Mutating an antibody Fv against Pseudonocardia thioredoxin

A leucine projecting from a helix of Pseudonocardia thioredoxin lay at the heart of the site, in a hydrophobic patch bordered by arginines. Nothing was tested at the bench; the structures and all changes in binding are model predictions.

Target sequence: MARTRIRELVVVHDARCATCSRIAQELPGCVTVRVRARSCREPRLAEIYPNLPADVAGCWVPAVGVVRTDGQVRWWPGMRGVLGIAPVLRPGSLPVAVRLLREAVAARR

Starting Fv: VH: QVQLVQSGAEVKKPGASVKVSCKASGYISIFYITHWVRQAPGQGLEWIGEFILVLDYTNYNEKFKSKATMTVDTSTNTAYMELSSLRSEDTAVYYCASVPIGVGPVALDYWGQGTLVTVSS VL: DIQMTQSPSSLSASVGDRVTITCSASSSLYSAYWYQQKPGKAPKLLIYDTSNLESGVPSRFSGSGSGTDYTFTISSLQPEDIATYYCQQDSADSLTFGQGTKVEIK

Predicted structure:
């Protein structure tokens, strides 16, 4: 059985949208690792994260980034963000995490 | 551990529809994902899309968005894929596949036996 | 979508030979997955997350690579390894398979 070590989660969201920002505020309580919030409006975000998907960098869709202990980041844009959260989810937090993700994705429109 | 059993072979005329089933037995977690993959005779594997159970959400390969519809009946643990407006080039074996959580959500570890859909005039 | 190109499309080798199959992607991948498909059967996962063997897979199978270039190796080809092998990419929102490599015994 391969062991994947997750150092932290990164949430990329639109900081100018209050409902989009709830995931950044509440997700830390749902997971067992640190959560770093980033705004898609940061002017050099793609330089910080060179593999950031273009539609995330352009504020079209929020994303969950899974940062591994080796420094690699795996991006899960949109609703697939639940797949990135799942390995580090606290027991009983799934409904809250799913709600936060749905709200962030829906608020982009 | 999951076993996937698919419905039997189908022969259809062009323009018809077909609905393929994939019944899962054994333990199904809330993070269960059903993938559908097709293989035309003598050809390679082609991903059609995925259904993510916890989200009730389907992510389609763009090529198949207007052709395929995926659903799951959680009371029977059966996934369905309906293909519409069948053409001869849709002749293929259609597989369902699922993932265990431990190997990641895109590692297709469990496969059904395949369902041959033949579209002929 | 990411395009996957497998090389070679087919090969023939003797029992005991080292066999290498490559998979090139049109853009950088997170990881690659390798499947074996025998005639008339569903594919079988051999390698996940680039280099990890699935449970029950013999140690003669291995995978490596990063970025756009990934390699699958059979260190000593056996008669039961006659099959078609596929790579699969793991992208942000879709899956793509290589076109396959048919492996035969001389």
């Amino acid at each position: 059985m391969a062991r994947t070590r997750i150092r932290e989660l990164v949430v990329v969201h639109d900081a100018r949208c209050a409902t989009c920002s709830r995931i950044a505020q509440e997700l830390p309580g749902c997971v067992t690792v640190r959560v770093r919030a980033r705004s898609c409006r940061e002017p050099r975000l793609a330089e910080i994260y060179p593999n950031l998907p273009a539609d995330v960098a352009g504020c079209w869709v929020p994303a969950v980034g899974v940062v591994r202990t080796d420094g690699q980041v795996r991006w899960w844009p949109g609703m697939r963000g639940v797949l990135g959260i799942a390995p580090v989810l606290r027991p009983g937090s799934l409904p809250v995490a799913v709600r936060l993700l749905r709200e962030a994705v829906a608020a982009r429109r | 551990q999951v076993q996937l059993v698919q419905s039997g072979a189908e022969v259809k005329k062009p323009g018809a529809s077909v609905k393929v089933s994939c019944k899962a037995s054994g333990y199904i977690s809330i993070f269960y994902i059903t993938h559908w993959v097709r293989q035309a005779p003598g050809q390679g594997l082609e991903w059609i899309g995925e259904f993510i159970l916890v989200l009730d959400y389907t992510n389609y390969n763009e090529k198949f968005k207007s052709k395929a519809t995926m659903t799951v009946d959680t009371s029977t643990n059966t996934a369905y894929m309906e293909l519409s407006s069948l053409r001869s080039e849709d002749t293929a074996v259609y597989y369902c596949a699922s993932v265990p959580i431990g190997v990641g959500p895109v590692a297709l570890d469990y496969w059904g036996q395949g369902t041959l859909v033949t579209v002929s005039s | 979508d990411i395009q996957m190109t497998q090389s070679p499309s087919s090969l023939s080798a003797s029992v005991g030979d080292r066999v290498t199959i490559t998979c090139s992607a049109s853009s950088s991948l997170y990881s690659a997955y390798w499947y074996q498909q025998k005639p008339g059967k569903a594919p079988k996962l051999l390698i996940y997350d680039t280099s990890n063997l699935e449970s029950g897979v013999p140690s003669r199978f291995s995978g490596s690579g990063s970025g756009t270039d990934y390699t699958f190796t059979i260190s000593s080809l056996q008669p039961e390894d006659i099959a078609t092998y596929y790579c699969q990419q793991d992208s942000a929102d879709s899956l793509t398979f290589g076109q396959g490599t048919k492996v035969e015994i001389k």

Numbering is sequential along each chain. Antibody residues are marked heavy or light, and all others belong to the target. Initially, heavy-chain loops covered that leucine, L83, along with M79, V82 and L94, while heavy E50 paired with R80 and light D90 with R74. Each candidate was made from, and compared with, the incumbent, the best design to that point.

Heavy I33->F enlarged a CDR-H1 side chain that rested against L83. The candidate ranked lower. The phenylalanine still met L83 and light D49 gained a salt bridge to R68, but the pose shifted, suggesting that the ring did not fit the isoleucine's space.

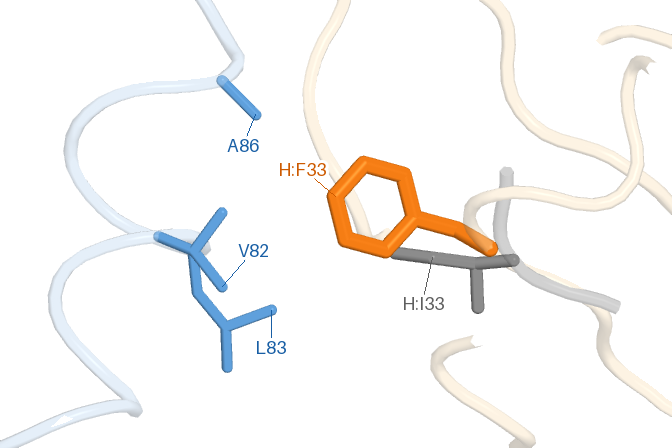
Heavy I33->F near V82, L83 and A86, with the old binder laid onto the new pose, the old side chain gray, the new one orange and target residues blue. These views use one predicted model apiece and draw its polar contacts as dashes; some don't hold up in repeat predictions, and the text doesn't count them.

Light A92->V altered a CDR-L3 residue that touched P77 and hydrogen-bonded to R80 through its backbone. This was expected to reduce affinity. Valine kept P77 and reached P53 but lost the hydrogen bond, perhaps because its branching displaced the backbone.

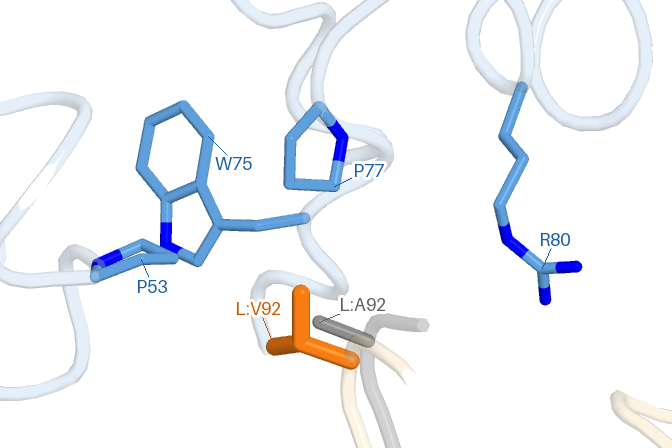
Light A92->V with target P53, W75, P77 and R80.

Heavy V54->F, at a CDR-H2 contact with V82 and L94, came with light D90->Q, at the CDR-L3 salt bridge to R74. The pair ranked far lower. No reliable binding arrangement emerged; crowding by the ring, loss of the charge, or both could have been responsible.

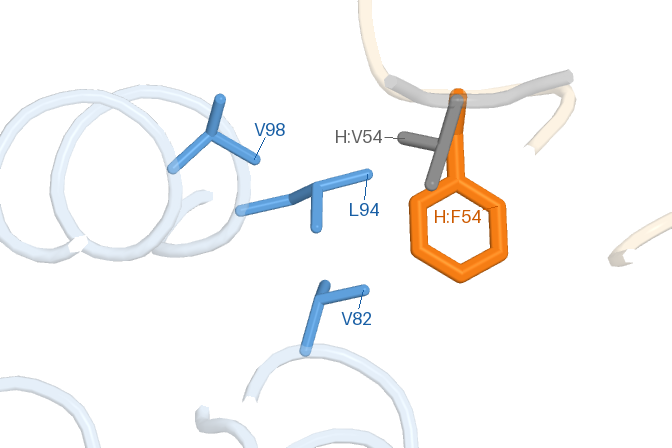
Heavy V54->F with target V82, L94 and V98.

Heavy E50->R in CDR-H2 and light D90->T replaced the acidic partners of R80 and R74. A large reduction in affinity was expected, and the Fv could not be placed with confidence. Removing both acids while setting a positive charge near R80 probably worked against this basic surface.

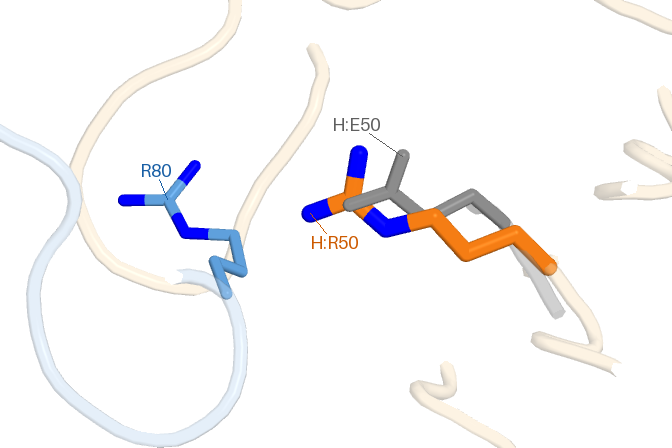
Heavy E50->R with target R80.

Heavy G104->F in CDR-H3 and light S31->D in CDR-L1 changed residues that had no consistent contact with the target. The candidate ranked higher and became the incumbent. In a shifted pose, the phenylalanine lay against P87 and the aspartate formed a salt bridge with R68, although heavy I30 left L94. Either the added hydrophobic contact or the new charge pair could have supplied the gain.

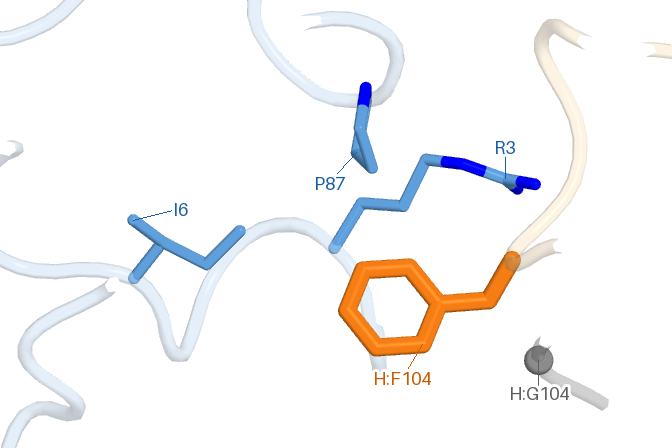
Heavy G104->F with target R3, I6 and P87.

Heavy G102->F replaced a CDR-H3 glycine whose backbone hydrogen-bonded to R3. Expected to enhance affinity, it was carried forward. The ring settled on A86, and heavy F104 now also reached T4, V66 and R68. The extra buried surface apparently outweighed the loss of the hydrogen bond and of a salt bridge between light D93 and R80.

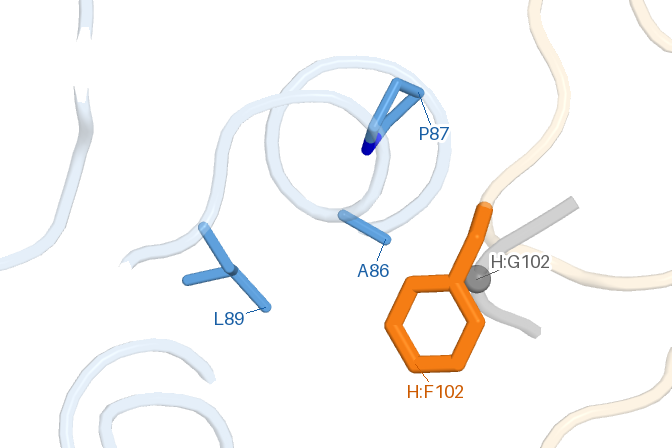
Heavy G102->F with target A86, P87 and L89.

Heavy D56->E lengthened a CDR-H2 acid that only grazed R102. The ranking was essentially unchanged, and the incumbent stayed. Glutamate made the same marginal contact, so the extra reach seemed to add nothing.

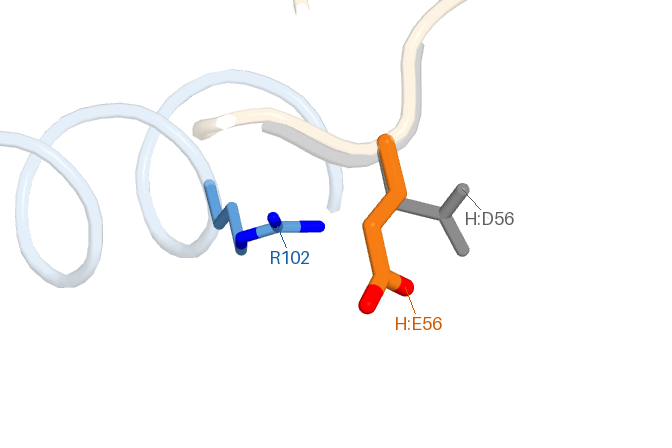
Heavy D56->E with target R102.

Light D31->E and light D49->K changed the aspartates paired with R68; the latter, in CDR-L2, also hydrogen-bonded to T4. This candidate ranked lower. The glutamate kept its salt bridge, but the lysine found no partner, the pose moved, and heavy F104 lost T4 and I6. Repulsion between lysine and R68 was a plausible cause, though it was not isolated.

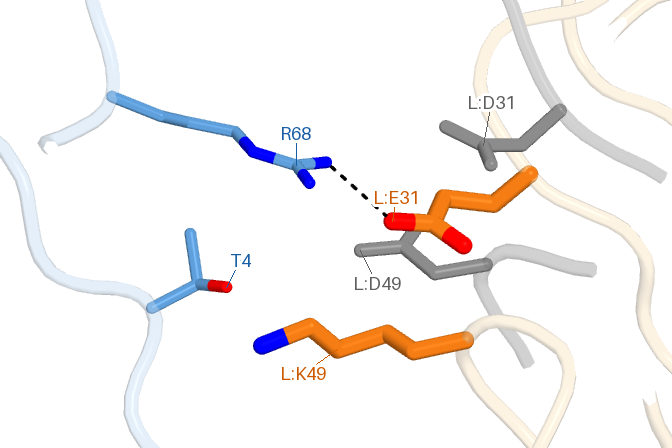
Light D31->E and light D49->K with target T4 and R68.

Heavy I52->N made a CDR-H2 contact with L83 polar, while heavy V103->L enlarged a CDR-H3 residue that brushed M1 and P87. Together they were expected to reduce affinity sharply. Neither new side chain held onto the target, and heavy L55 lost M79 and V98. New polar contacts to R80 and R102 apparently could not replace the lost hydrophobic packing.

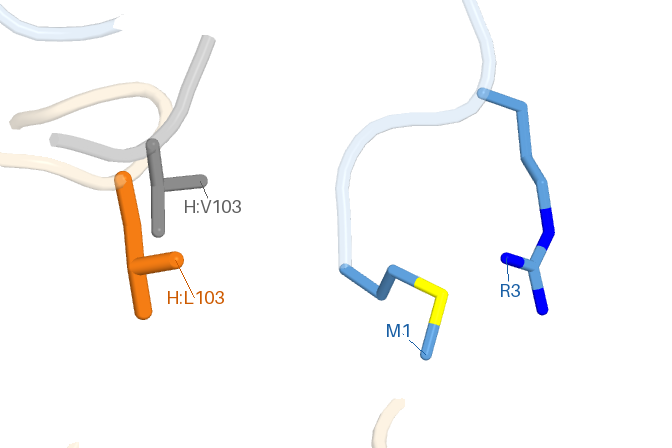
Heavy V103->L with target M1 and R3.

Heavy Y57->S removed a CDR-H2 ring that lay across M79 and R80. The candidate ranked about level with the incumbent and was not kept. Serine made no lasting contact, but light D93 regained its salt bridge to R80, which may have offset the loss.

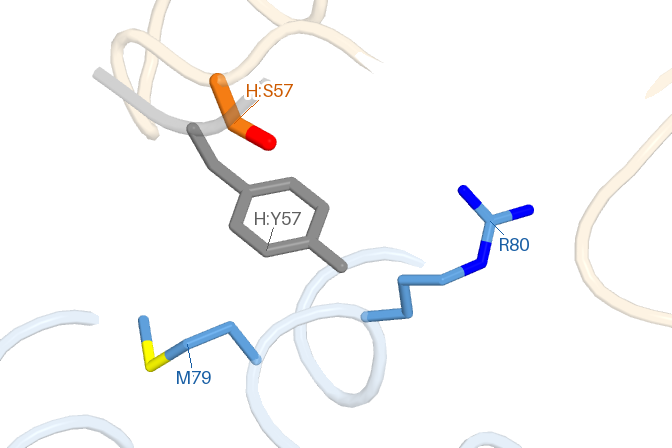
Heavy Y57->S with target M79 and R80.

Light D90->Y and light S91->W put aromatics in CDR-L3, where the aspartate held R74 by a salt bridge and a backbone hydrogen bond and the serine just skimmed it. The result ranked lower. Tyrosine kept the backbone bond and hydrogen-bonded to R80, while tryptophan engaged nothing steadily. Losing the charge pair was a likely cost, as in the other candidates lacking light D90, though each carried a second mutation.

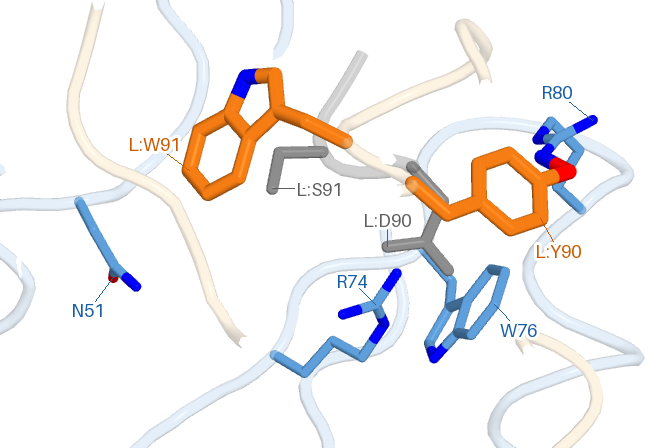
Light D90->Y and light S91->W with target N51, R74, W76 and R80.

Light D49->E lengthened the acid bound to T4 and R68, and light S91->E added a charge at the slight contact with R74. The combination was expected to reduce affinity. Light E49 retained T4 but lost R68, and light E91 went unpaired. Negative charge apparently helped little unless positioned to meet an arginine.

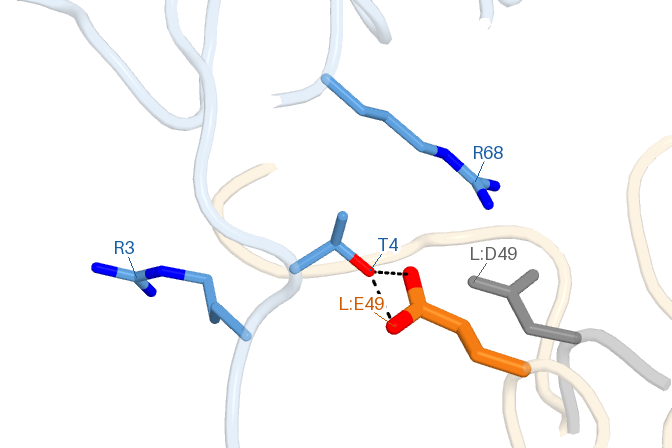
Light D49->E with target R3, T4 and R68.

Heavy L55->V shortened a CDR-H2 residue that contacted M79, V82 and V98 and made a backbone hydrogen bond to R102. Heavy P105->D accompanied it, replacing a CDR-H3 proline that leaned on R3 and bonded to it through the backbone. The candidate ranked higher and took over as incumbent. Valine kept the hydrophobic contacts without the R102 bond, aspartate formed a salt bridge with R3, and heavy F104 extended to G84 and V88, while light D49 lost its bridge to R68. The new charge pair and resettled loops probably helped, but the mutations were not separated.

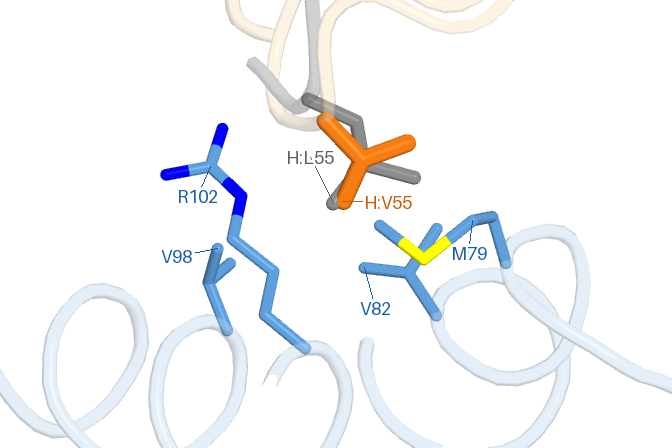
Heavy L55->V with target M79, V82, V98 and R102.

Heavy V106->I enlarged a CDR-H3 contact with W76, and light D93->S removed a CDR-L3 acid that touched P77 and paired with R80. No appreciable change in affinity was expected, and neither was retained. Isoleucine still met W76, whereas serine scarcely reached R80. That salt bridge may have been dispensable, or offset by a new backbone hydrogen bond from heavy F104 to R74.

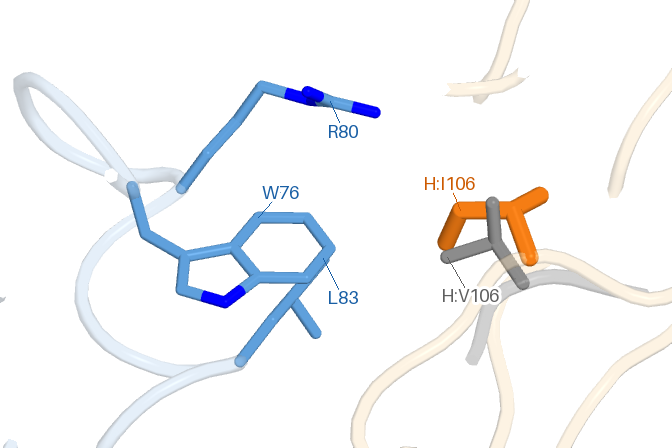
Heavy V106->I with target W76, R80 and L83.

Heavy P100->S changed a CDR-H3 residue without stable target contact, and light N52->S a CDR-L2 residue in faint contact with M1. The candidate ranked about the same, leaving the incumbent in place. Neither serine engaged the target, consistent with both positions being peripheral.

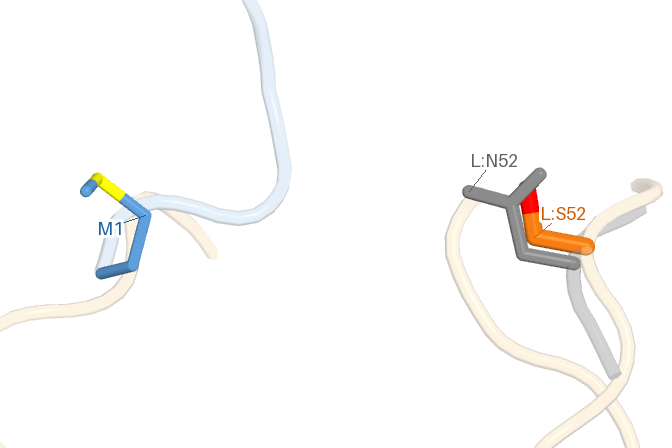
Light N52->S with target M1.

Heavy I101->V trimmed a CDR-H3 side chain lying on L83 and A86, and light D31->W replaced the acid paired with R68. This pair ranked far lower. Valine kept both neighbours, while tryptophan lay against R68 and R74 without a salt bridge, and heavy Y57 and light D93 lost R80. Trading charge for bulk was the likelier cause, although the smaller valine may have contributed.

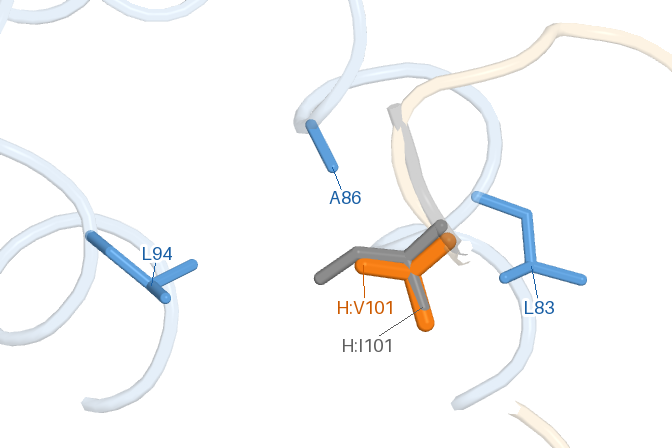
Heavy I101->V with target L83, A86 and L94.

Heavy F102->D and heavy F104->E put acids in place of the rings that covered A86 and, in the latter case, I6, V66, G84, P87 and V88. Affinity was expected to fall. The aspartate lost contact, the glutamate retained only P87, and heavy I101 came away from L83 and A86. This largely nonpolar surface probably could not compensate for desolvating carboxylates.

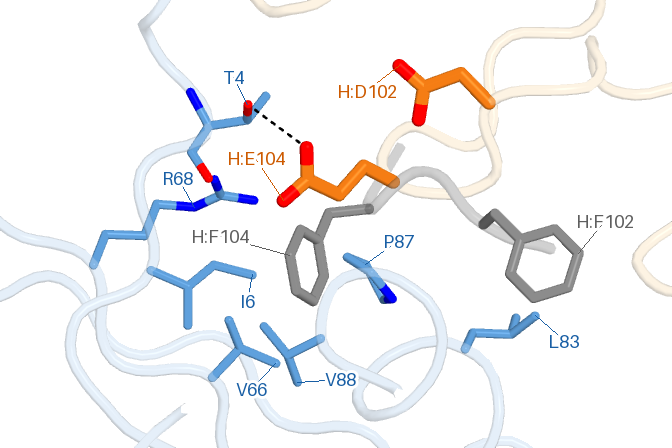
Heavy F104->E and heavy F102->D with target T4, I6, V66, R68, L83, P87 and V88.

The best design overall carried heavy L55->V, G102->F, G104->F and P105->D with light S31->D. It ranked far higher than the start, and its interface was predicted with confidence.

Final Fv: VH: QVQLVQSGAEVKKPGASVKVSCKASGYISIFYITHWVRQAPGQGLEWIGEFILVVDYTNYNEKFKSKATMTVDTSTNTAYMELSSLRSEDTAVYYCASVPIFVFDVALDYWGQGTLVTVSS VL: DIQMTQSPSSLSASVGDRVTITCSASSSLYDAYWYQQKPGKAPKLLIYDTSNLESGVPSRFSGSGSGTDYTFTISSLQPEDIATYYCQQDSADSLTFGQGTKVEIK

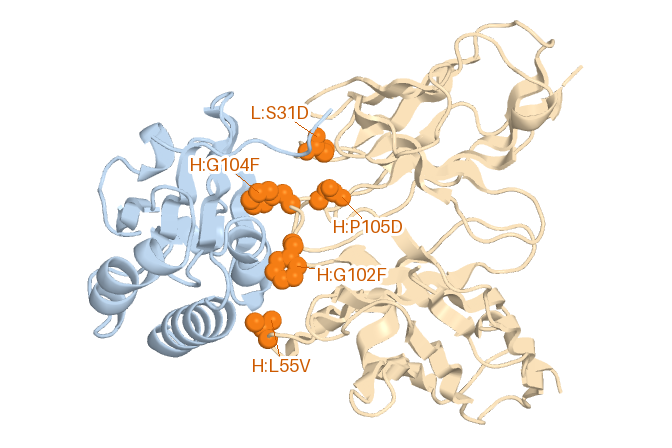
The final complex, with the target pale blue, the binder pale orange and side chains that differ from the start as orange spheres.

The predictions favored a hydrophobic centre flanked by well-placed acids. In the centre, they favored aliphatic heavy I33, I52 and I101 around L83, compact heavy V54 and V55 over M79, V82, L94 and V98, and aromatic heavy F102 and F104 on A86 and the surface around P87. At the rim, they favored heavy D105 for R3, light D31 for R68, light D90 for R74 and heavy E50 for R80. Heavy 56, 57, 100 and 106 and light 52 and 93 tolerated the substitutions tried. The predictions argued against extra bulk at heavy 33 or light 92 and, on evidence from paired mutations, against polar or charged side chains on the hydrophobic patch, positive charges facing the arginines, and loss of the acids paired with R68 and R74 at light 31 and 90.